# A nanobody against a Lachnospiraceae acyltransferase

A tryptophan on one of the target's strands marked the site, which spread from there across neighboring strands and loops. The target was an acyltransferase from Lachnospiraceae, possibly a single domain of it, and the binder was a nanobody (VHH). Nothing was assayed: all structures and effects on binding were computed.

Target sequence: MENAAYISPKCFFGSNKMHFGKGTFINYASFFDGSADIWIGGNCNIGMDCRFITGTHLIEDPSRRAGRYIAEPINIGNGCWIGAGVTILPGVTIGDGTVIGAGAVVTSNCENNSIYAGVPAKLIRRID

Starting nanobody: EVQLVESGGGLVQAGGSLRLSCVASGITIKNKVMAWYRQPPGNERDWVATILEDQTDYADSVKGRFTVSRDNAKNTLYLQMNSLEPEDTATYYCWDASNLIWGQGTLVTVSS

In silico complex, binder last:
């Protein structure tokens, strides 16, 4: 029998909209913004001190650049390895089996079975 | 090759119901994050519903009226749409987060 997701101490959950698949391990001190749903599939390893941000603002007038509030979900597939200190922005999907290097800022979708790293995160190489 | 094929769209009167199907090939949908999106005419794609294992959630505009489900034996994702309103008129897309694959879409038109 596979266990439910394991969540290490010090994580913050901004709402009840967090959905984790079986076998997923979430390490210490990760932050889950509650503005929209966060879906993480099974058998993922989420490093410590990650930030999953689902709320943002439209960029509007110079007098107040943070305009209309919007929320977009995050989707992470199965078997992903998210390095420590990774930030994932609203609306990002990360495909199955993808690795995100520590400290990366993921601003757009990541293909399955690949390695991404950097700020902004970019494809480093595909993996089998 | 992974493919998602939607069906079940059509013209329906307000207050009516439709069930959309999304048949997957090239993958098994069990345990995958799967979603329905819709694109109203002249607008961006909007999230409708997502399912992971037995966990589901819905956009506020459809909550209580739409139900996402799947049949693992048929490798098929469903969207049961009840109490349809003209504002539900859109092309509905099946989305596989695991492979970042969209289906081709099925058009739903709700007339008043």
């Amino acid at each position: 029998m596979e266990n439910a997701a394991y969540i290490s101490p010090k994580c913050f959950f901004g709402s009840n909209k967090m959905h984790f698949g079986k076998g997923t391990f979430i390490n210490y001190a990760s932050f889950f913004d509650g503005s929209a749903d966060i879906w993480i599939g099974g058998n993922c390893n989420i490093g410590m001190d990650c930030r999953f941000i689902t709320g943002t603002h439209l960029i509007e007038d110079p007098s107040r650049r943070a305009g209309r509030y919007i929320a977009e979900p995050i989707n992470i597939g199965n078997g992903c390895w998210i390095g420590a200190g990774v930030t994932i922005l609203p609306g990002v999907t990360i495909g199955d089996g993808t690795v995100i290097g520590a400290g990366a800022v993921v601003t757009s979708n990541c293909e399955n079975n690949s390695i991404y790293a950097g700020v902004p995160a970019k494809l480093i190489r595909r993996i089998d | 090759e992974v493919q998602l094929v939607e069906s079940g769209g059509g013209l329906v009167q307000a207050g009516g119901s439709l069930r959309l199907s999304c048949v997957a090939s090239g993958i098994t949908i069990k345990n995958k994050v799967m979603a329905w999106y819709r694109q109203p005419p002249g607008n961006e794609r909007d999230w409708v519903a997502t399912i992971l294992e037995d966990q589901t959630d819905y956009a506020d505009s459809v909550k209580g009226r739409f139900t996402v489900s799947r049949d693992n034996a048929k490798n098929t994702l469903y969207l049961q749409m009840n109490s349809l309103e003209p504002e539900d008129t859109a092309t509905y897309y099946c989305w596989d987060a695991s492979n970042l694959i969209w289906g081709q879409g099925t058009l739903v038109t709700v007339s008043s």

Residues were numbered sequentially along each chain, without an antibody numbering scheme. Each trial mutated the current lead, initially the starting nanobody, and was compared with it.

## CDR1 and the flank of CDR2

Trial 1 changed Asn31 to Glu in CDR1. Of the two designs, the current lead was predicted to be the far better binder. The backbone of Asn31 had hydrogen-bonded to target Asn78, whereas the variant could not be placed reliably on the target. Glutamate adds both length and charge, and this trial did not separate the two.

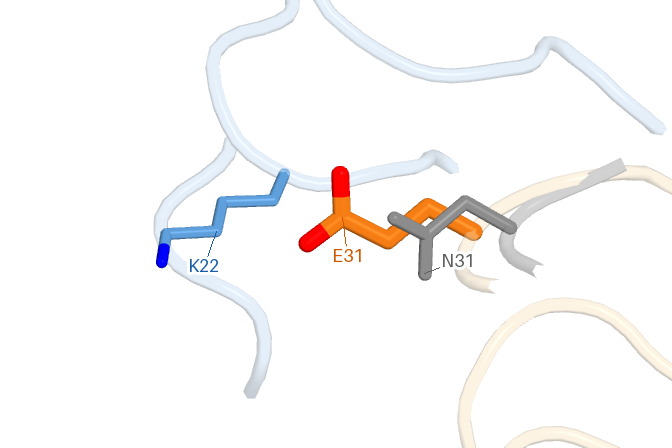
Asn31 to Glu near target Lys22, with the old side chain in gray, the new one in orange and the target in blue. Here and below, any dashes link polar atoms that lie close in one sampled model; only those that persist from model to model count as bonds in the text.

Trial 2 changed Asp57 to Ser in CDR2. The variant's predicted association with the target was favored, and it became the current lead. Asp57 had rested against target Trp39 and Asp37, bringing like charges together. Serine kept the tryptophan contact and hydrogen-bonded to Asp37, a pairing that may have helped in this background.

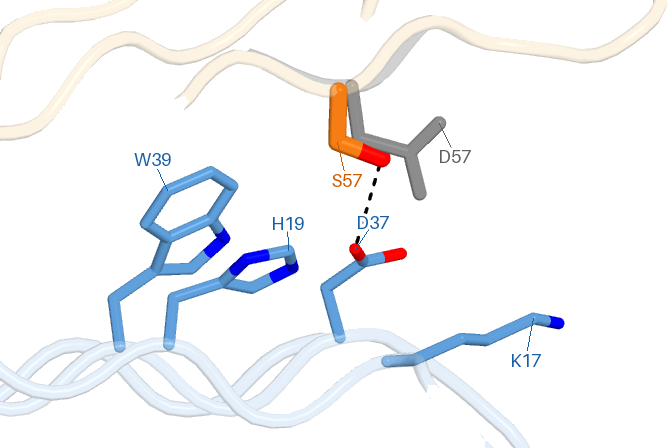
Asp57 to Ser, with target Lys17, His19, Asp37 and Trp39.

In trial 3, Asn31 was mutated to Asp. Modelled binding was maintained, and the lead stayed unchanged. The backbone hydrogen bond to target Asn78 survived. Since aspartate has the charge of glutamate but the length of asparagine, length was the likelier problem in trial 1.

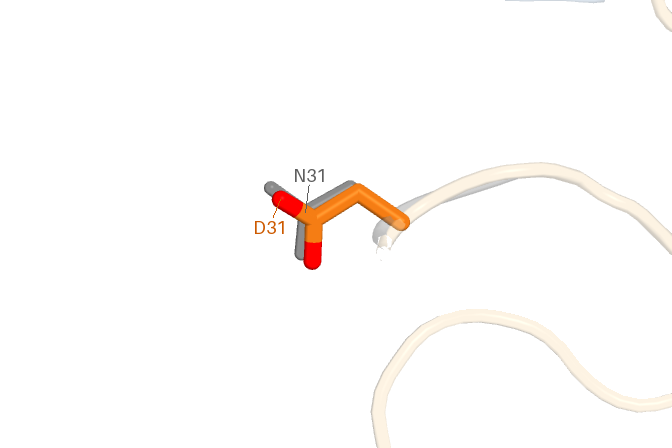
Asn31 to Asp, with no target residue near enough to be drawn.

Trial 4 changed Thr56 to Ser in CDR2. Neither design was predicted to bind better, so threonine was kept. It had only grazed target His19 and Trp39, and serine still brushed Trp39. The missing methyl group apparently contributed little.

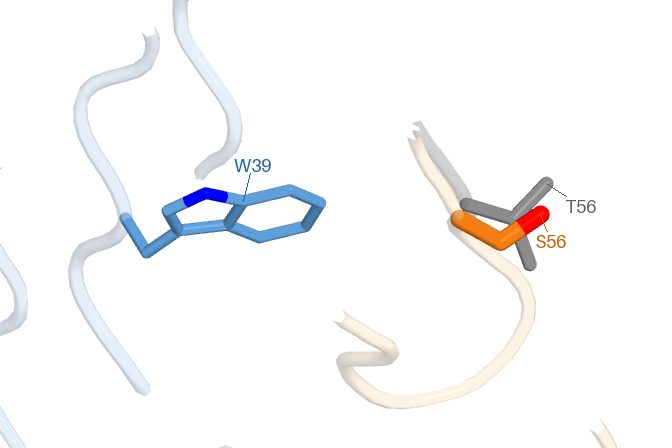
Thr56 to Ser beside target Trp39.

## CDR2 along the target's His19 to Lys22 stretch

Trial 5 changed Leu52 to Tyr. The variant's computed association was strongly disfavored relative to the current lead. Leucine had nestled among target His19, Phe20, Trp39 and Gly41; with tyrosine, no dependable binding arrangement emerged. The spot seemed to suit a compact hydrophobic side chain, with little room for a rigid ring.

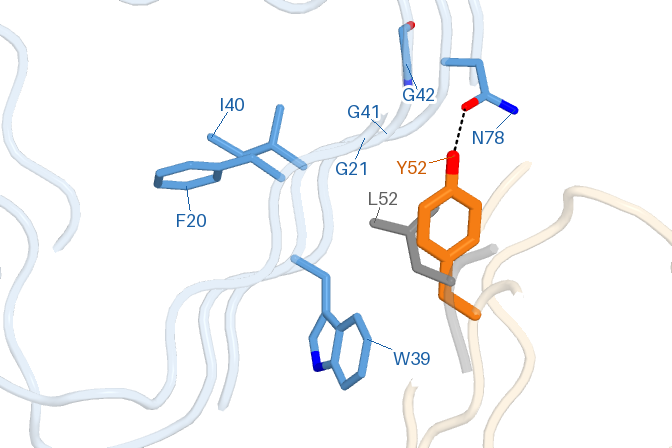
Leu52 to Tyr, with target Phe20, Gly21, Trp39 to Gly42, and Asn78.

With Gln55 mutated to Lys in trial 6, binding was predicted to be reduced. Glutamine had leaned on target His19 and hydrogen-bonded to the backbone of Phe20. Lysine retained only the His19 contact, suggesting that the amide's reach and geometry mattered for engaging the main chain.

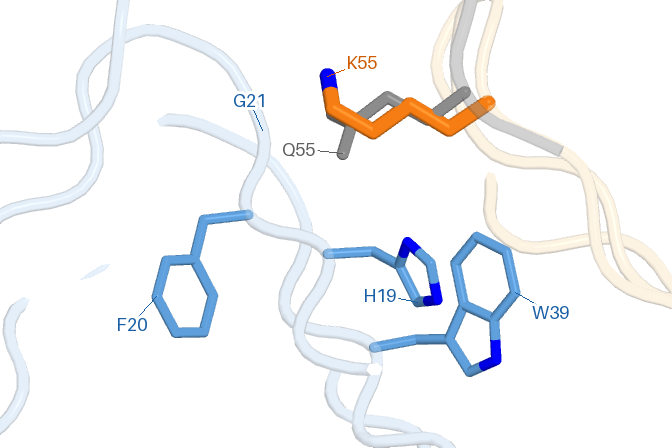
Gln55 to Lys, with target His19, Phe20, Gly21 and Trp39.

Trial 7 changed Glu53 to Tyr. The current lead was again the better predicted binder. Glutamate had lain against target Gly21 and Lys22, hydrogen-bonding to the Lys22 backbone, while tyrosine touched only Gly21. Binder Leu52 also lost target Phe20 and Gly41, and binder Gln55 traded its Phe20 backbone bond for one to His19. The ring appeared to unseat the surrounding loop.

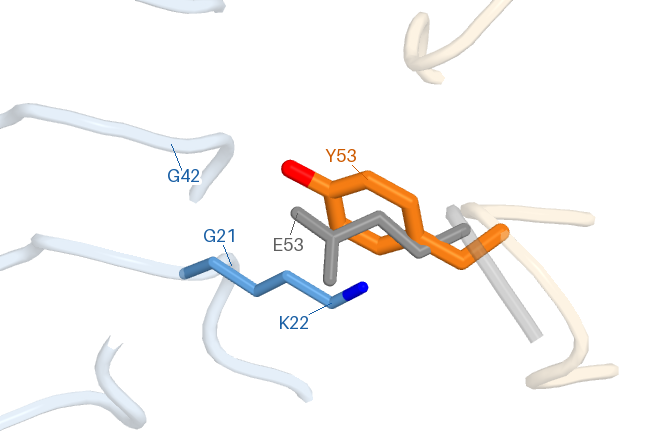
Glu53 to Tyr, with target Gly21, Lys22 and Gly42.

Trial 8 combined Leu52 to Tyr with Ser98 to Thr in CDR3. Predicted association was heavily disfavored. In the lead, Leu52 sat beside target Trp39 and Ser98 hydrogen-bonded to target Asp96, but the variant's position on the target was uncertain. Tyr52 alone had produced a similar result, so the effect of Thr98 could not be judged.

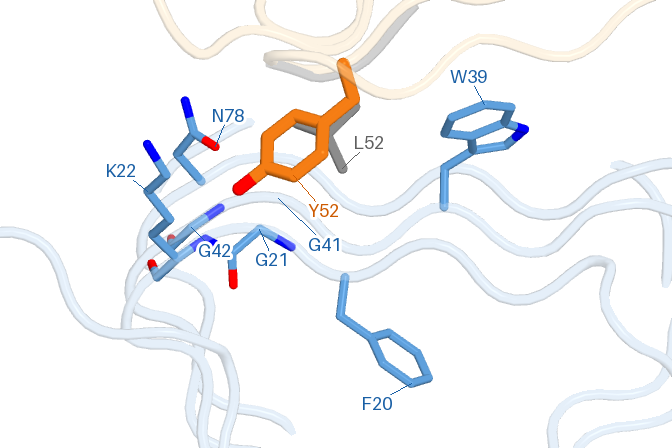
Leu52 to Tyr, with the variant laid onto the earlier design's pose near target Phe20 to Lys22, Trp39, Gly41 and Gly42.

In trial 9, Gln55 was mutated to Val. Modelled binding was greatly reduced. Valine touched target His19 and Trp39, but its side chain could not hydrogen-bond to the Phe20 backbone. Binder Leu52 lost target Phe20 and Gly41, and binder Glu53 lost Gly21. Together with the lysine result, this suggested that the glutamine's bond helped hold CDR2 against the target.

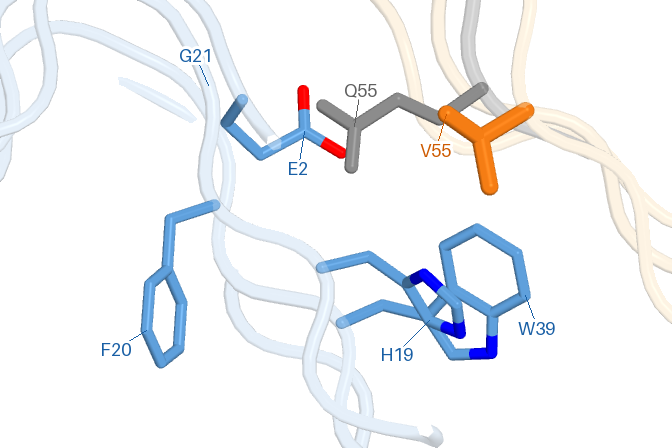
Gln55 to Val, with target Glu2, His19, Phe20, Gly21 and Trp39.

## The edges of the site

Trial 10 changed Ser57 to Arg. Of the two, the current lead was expected to bind better. Serine had hydrogen-bonded to target Asp37 and touched Trp39. Arginine formed a salt bridge with Asp37 and contacted His19 and Trp39, but also approached the positive charge of target Lys17. That repulsion, or the added bulk, may have outweighed the salt bridge.

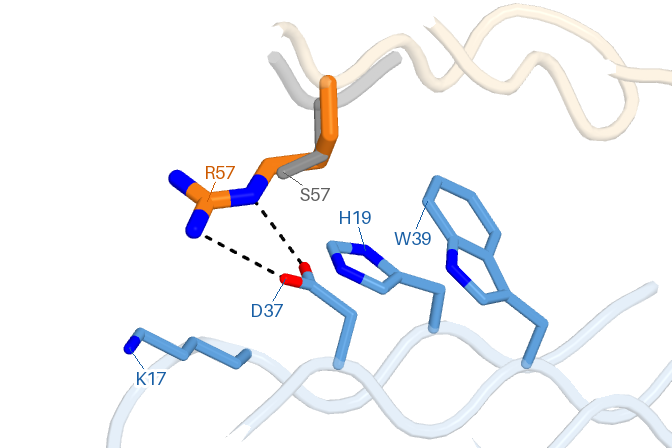
Ser57 to Arg, with target Lys17, His19, Asp37 and Trp39.

Trial 11 paired Asn31 to Gln with Leu100 to Tyr in CDR3. The variant's computed association was strongly disfavored. Gln31 kept the backbone bond to target Asn78. Tyr100 preserved leucine's contacts with target Thr93, Asn109, Cys110 and Glu111, and added hydrogen bonds to the Thr93 and Cys110 backbones. These contacts did not explain the decline, and neither mutation was tested alone.

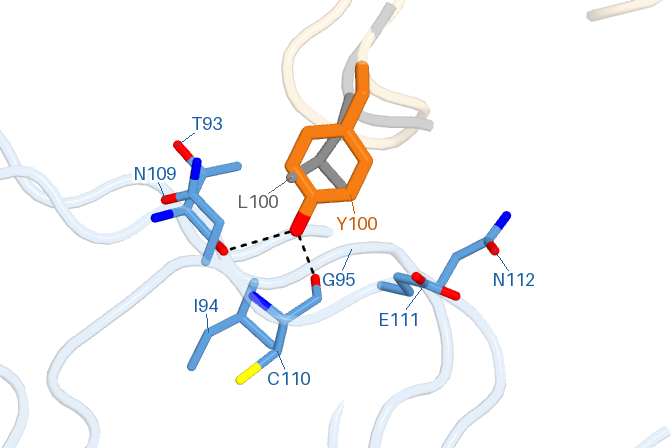
Leu100 to Tyr, with target Thr93 to Gly95 and Asn109 to Asn112.

## The surface around target Trp39

With Val33 mutated to Ile in CDR1 in trial 12, predicted binding was enhanced, and the variant became the current lead. Valine had touched target Trp39 and Asn75, while isoleucine touched only Trp39 in this model. No new contact explained the gain, although the extra carbon may have fitted more snugly against the indole ring.

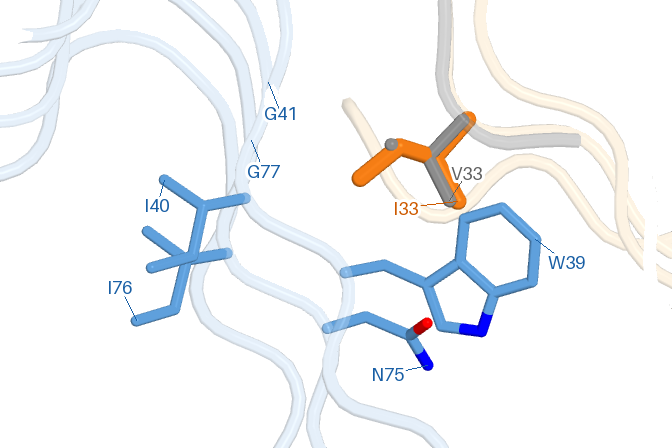
Val33 to Ile, with target Trp39 to Gly41 and Asn75 to Gly77.

Trial 13 changed Leu52 to Asn. The current lead was by far the better predicted binder. Asparagine retained target Trp39 but lost His19, Phe20 and Gly41. Binder Glu53 lost Gly21, and both it and Gln55 lost their bonds to the target backbone. New contacts, from binder Trp47 to target Pro73 and from Gln55 to Trp39, did not compensate. Roughly leucine's size was apparently insufficient without its hydrophobicity.

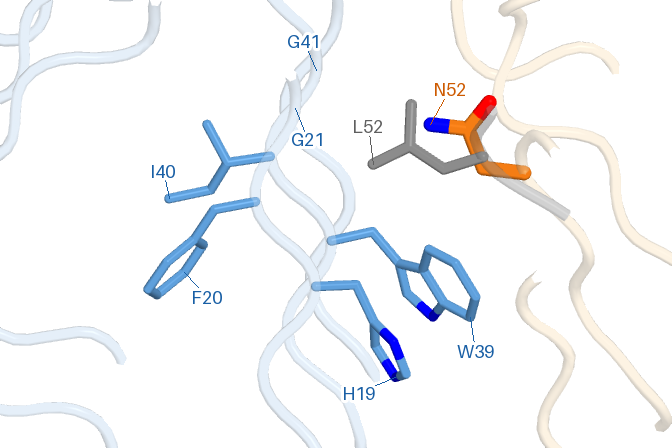
Leu52 to Asn, with target His19 to Gly21 and Trp39 to Gly41.

Trial 14 combined Ser57 to Asp with Tyr58 to Ala. The variant's predicted association was favored, and it became the current lead, reversing the mutation of trial 2. Asp57 gave up serine's hydrogen bond and again lay against target Trp39 and the like-charged Asp37. Position 58 made no stable target contact before or after. Elsewhere, the binder's framework Trp47 gained target Asp37 and Pro73, and Leu100 gained Cys110. The nanobody may have settled differently, but neither mutation could be credited alone. The like charge was evidently tolerable here.

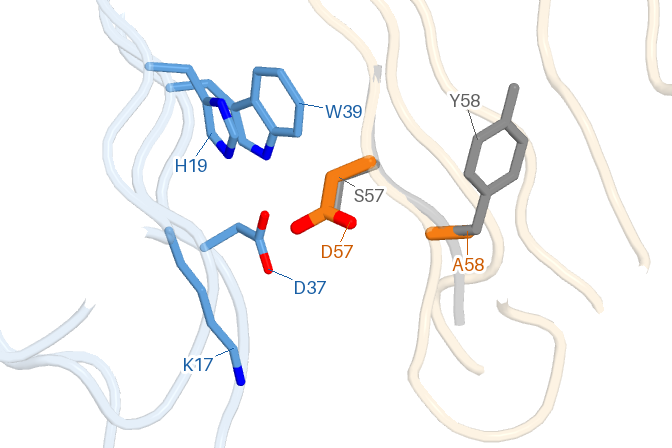
Ser57 to Asp and Tyr58 to Ala, with target Lys17, His19, Asp37 and Trp39.

In trial 15, Thr50 was mutated to Lys and Glu53 to Leu, both in CDR2. Computed binding was sharply reduced. Thr50 had rested on target Trp39 and Glu53 had bonded to the Lys22 backbone, but the variant yielded no trustworthy complex. Crowding by lysine, loss of the glutamate's hydrogen bond, or both could have been responsible.

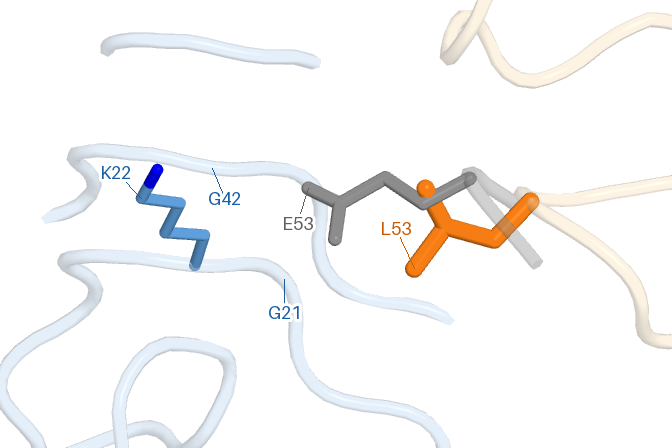
Glu53 to Leu, with target Gly21, Lys22 and Gly42.

Trial 16 changed Thr50 to Ser and Leu52 to Ser. The current lead was predicted to bind far better. Both original residues had contacted target Trp39, with Leu52 also reaching His19, Phe20 and Gly41, and the variant could not be positioned with confidence. Removing nonpolar surface probably undermined this packing, though the two effects were not separable.

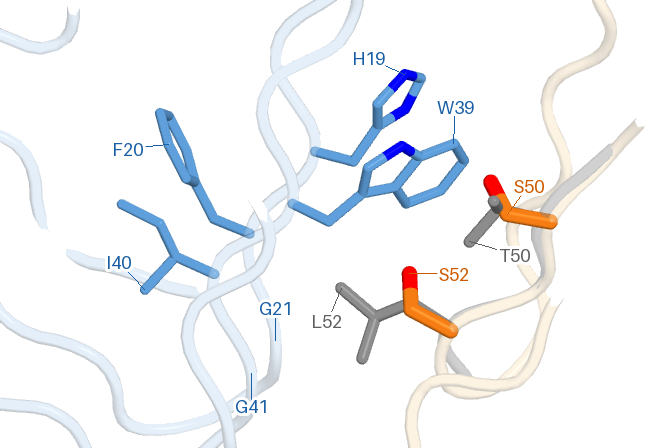
Leu52 to Ser and Thr50 to Ser, with the variant laid onto the earlier design's pose near target His19 to Gly21 and Trp39 to Gly41.

Trial 17 changed Asp57 to Tyr. Modelled association was strongly disfavored relative to the current lead. Tyrosine left target Asp37 and lay against His19 and Trp39. Binder Trp47 exchanged target Pro73 for Trp39, while binder Ile33 lost Trp39 and Leu52 lost Phe20. As with arginine, a large side chain seemed to fit poorly here, even though it removed the like-charge pairing.

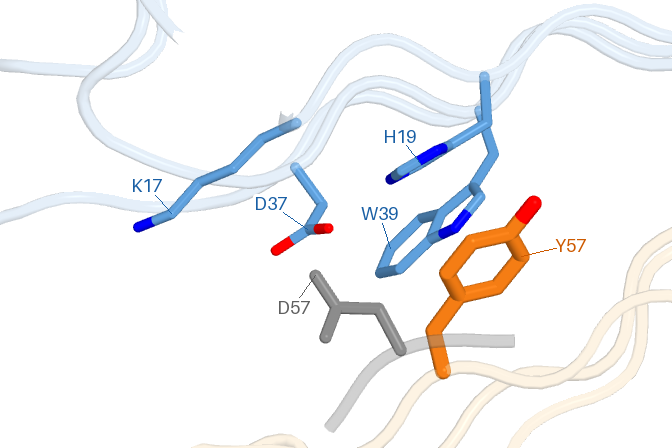
Asp57 to Tyr, with target Lys17, His19, Asp37 and Trp39.

## CDR3 and the base of CDR2

With Ser98 mutated to Asn in trial 18, binding was predicted to be reduced. Both residues lay against target Asp96 and hydrogen-bonded to it, including from backbone to backbone. The unchanged contacts left the decline unexplained.

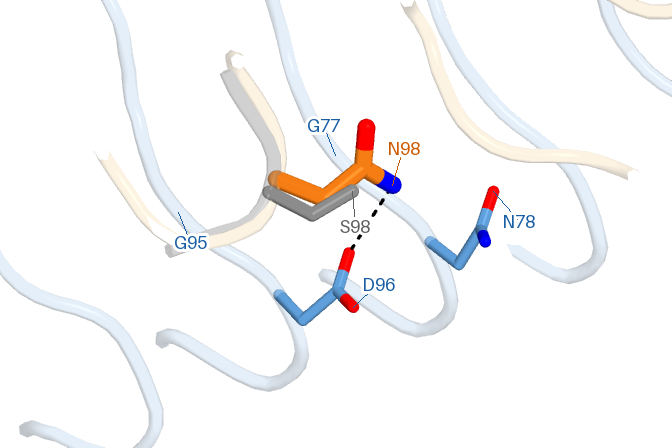
Ser98 to Asn, with target Gly77, Asn78, Gly95 and Asp96.

Trial 19 changed Thr50 to Phe. The current lead was the much better predicted binder. Threonine had sat against target Trp39, whereas phenylalanine left the complex without a reliable arrangement. The space beside the tryptophan was probably too tight for another ring.

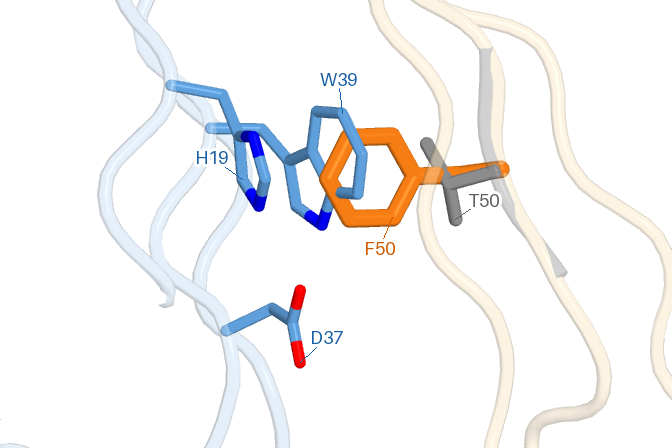
Thr50 to Phe, with the variant laid onto the earlier design's pose near target His19, Asp37 and Trp39.

## What the target wants from a binder

The best design came from trial 14 and differed from the start only by Val33 to Ile and Tyr58 to Ala. It was predicted to bind far better than the starting nanobody, with a confidently modelled interface in which Ile33 touched both target Trp39 and Asn75.

Final nanobody: EVQLVESGGGLVQAGGSLRLSCVASGITIKNKIMAWYRQPPGNERDWVATILEDQTDAADSVKGRFTVSRDNAKNTLYLQMNSLEPEDTATYYCWDASNLIWGQGTLVTVSS

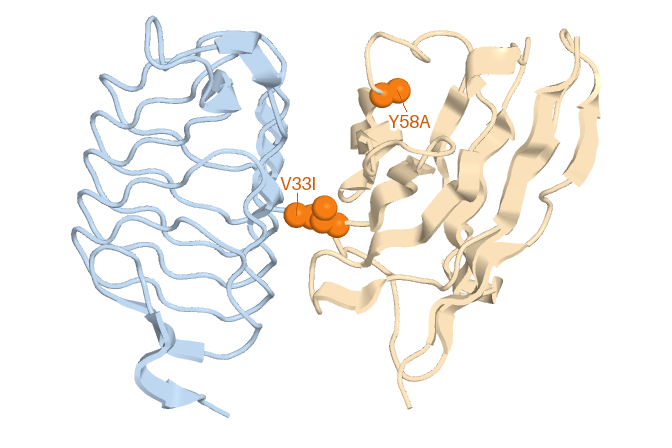
The whole final complex, with the target in pale blue, the binder in pale orange and the side chains that differ from the start as orange spheres.

The predictions favored compact side chains around target Trp39: binder Ile33, Thr50 and especially Leu52, where both larger and more polar replacements fared badly. They also favored Glu53 and Gln55, which hydrogen-bonded to the target backbone at Lys22 and Phe20. Position 57 suited a short residue, serine or aspartate, the latter in company with Ala58 and with framework Trp47 against target Asp37 and Pro73. Position 31 accepted asparagine or aspartate, and position 56 threonine or serine.

On the other side of the site, the favored design engaged target Asp96 through a salt bridge from Lys32 and hydrogen bonds from Ser98, and set Leu100 against target Thr93 and Asn109 to Glu111. Binder Trp95, Ala97 and Asn99 met target Thr93, Asn75 and Asn112, respectively, but like Lys32 were never varied.

The predictions argued against aromatic rings at binder positions 50, 52, 53 and 57, against glutamate at 31, arginine at 57 and asparagine at 98, and against sacrificing CDR2's hydrogen bonds to the target backbone. An added salt bridge or hydrogen bond was not in itself enough to improve predicted binding.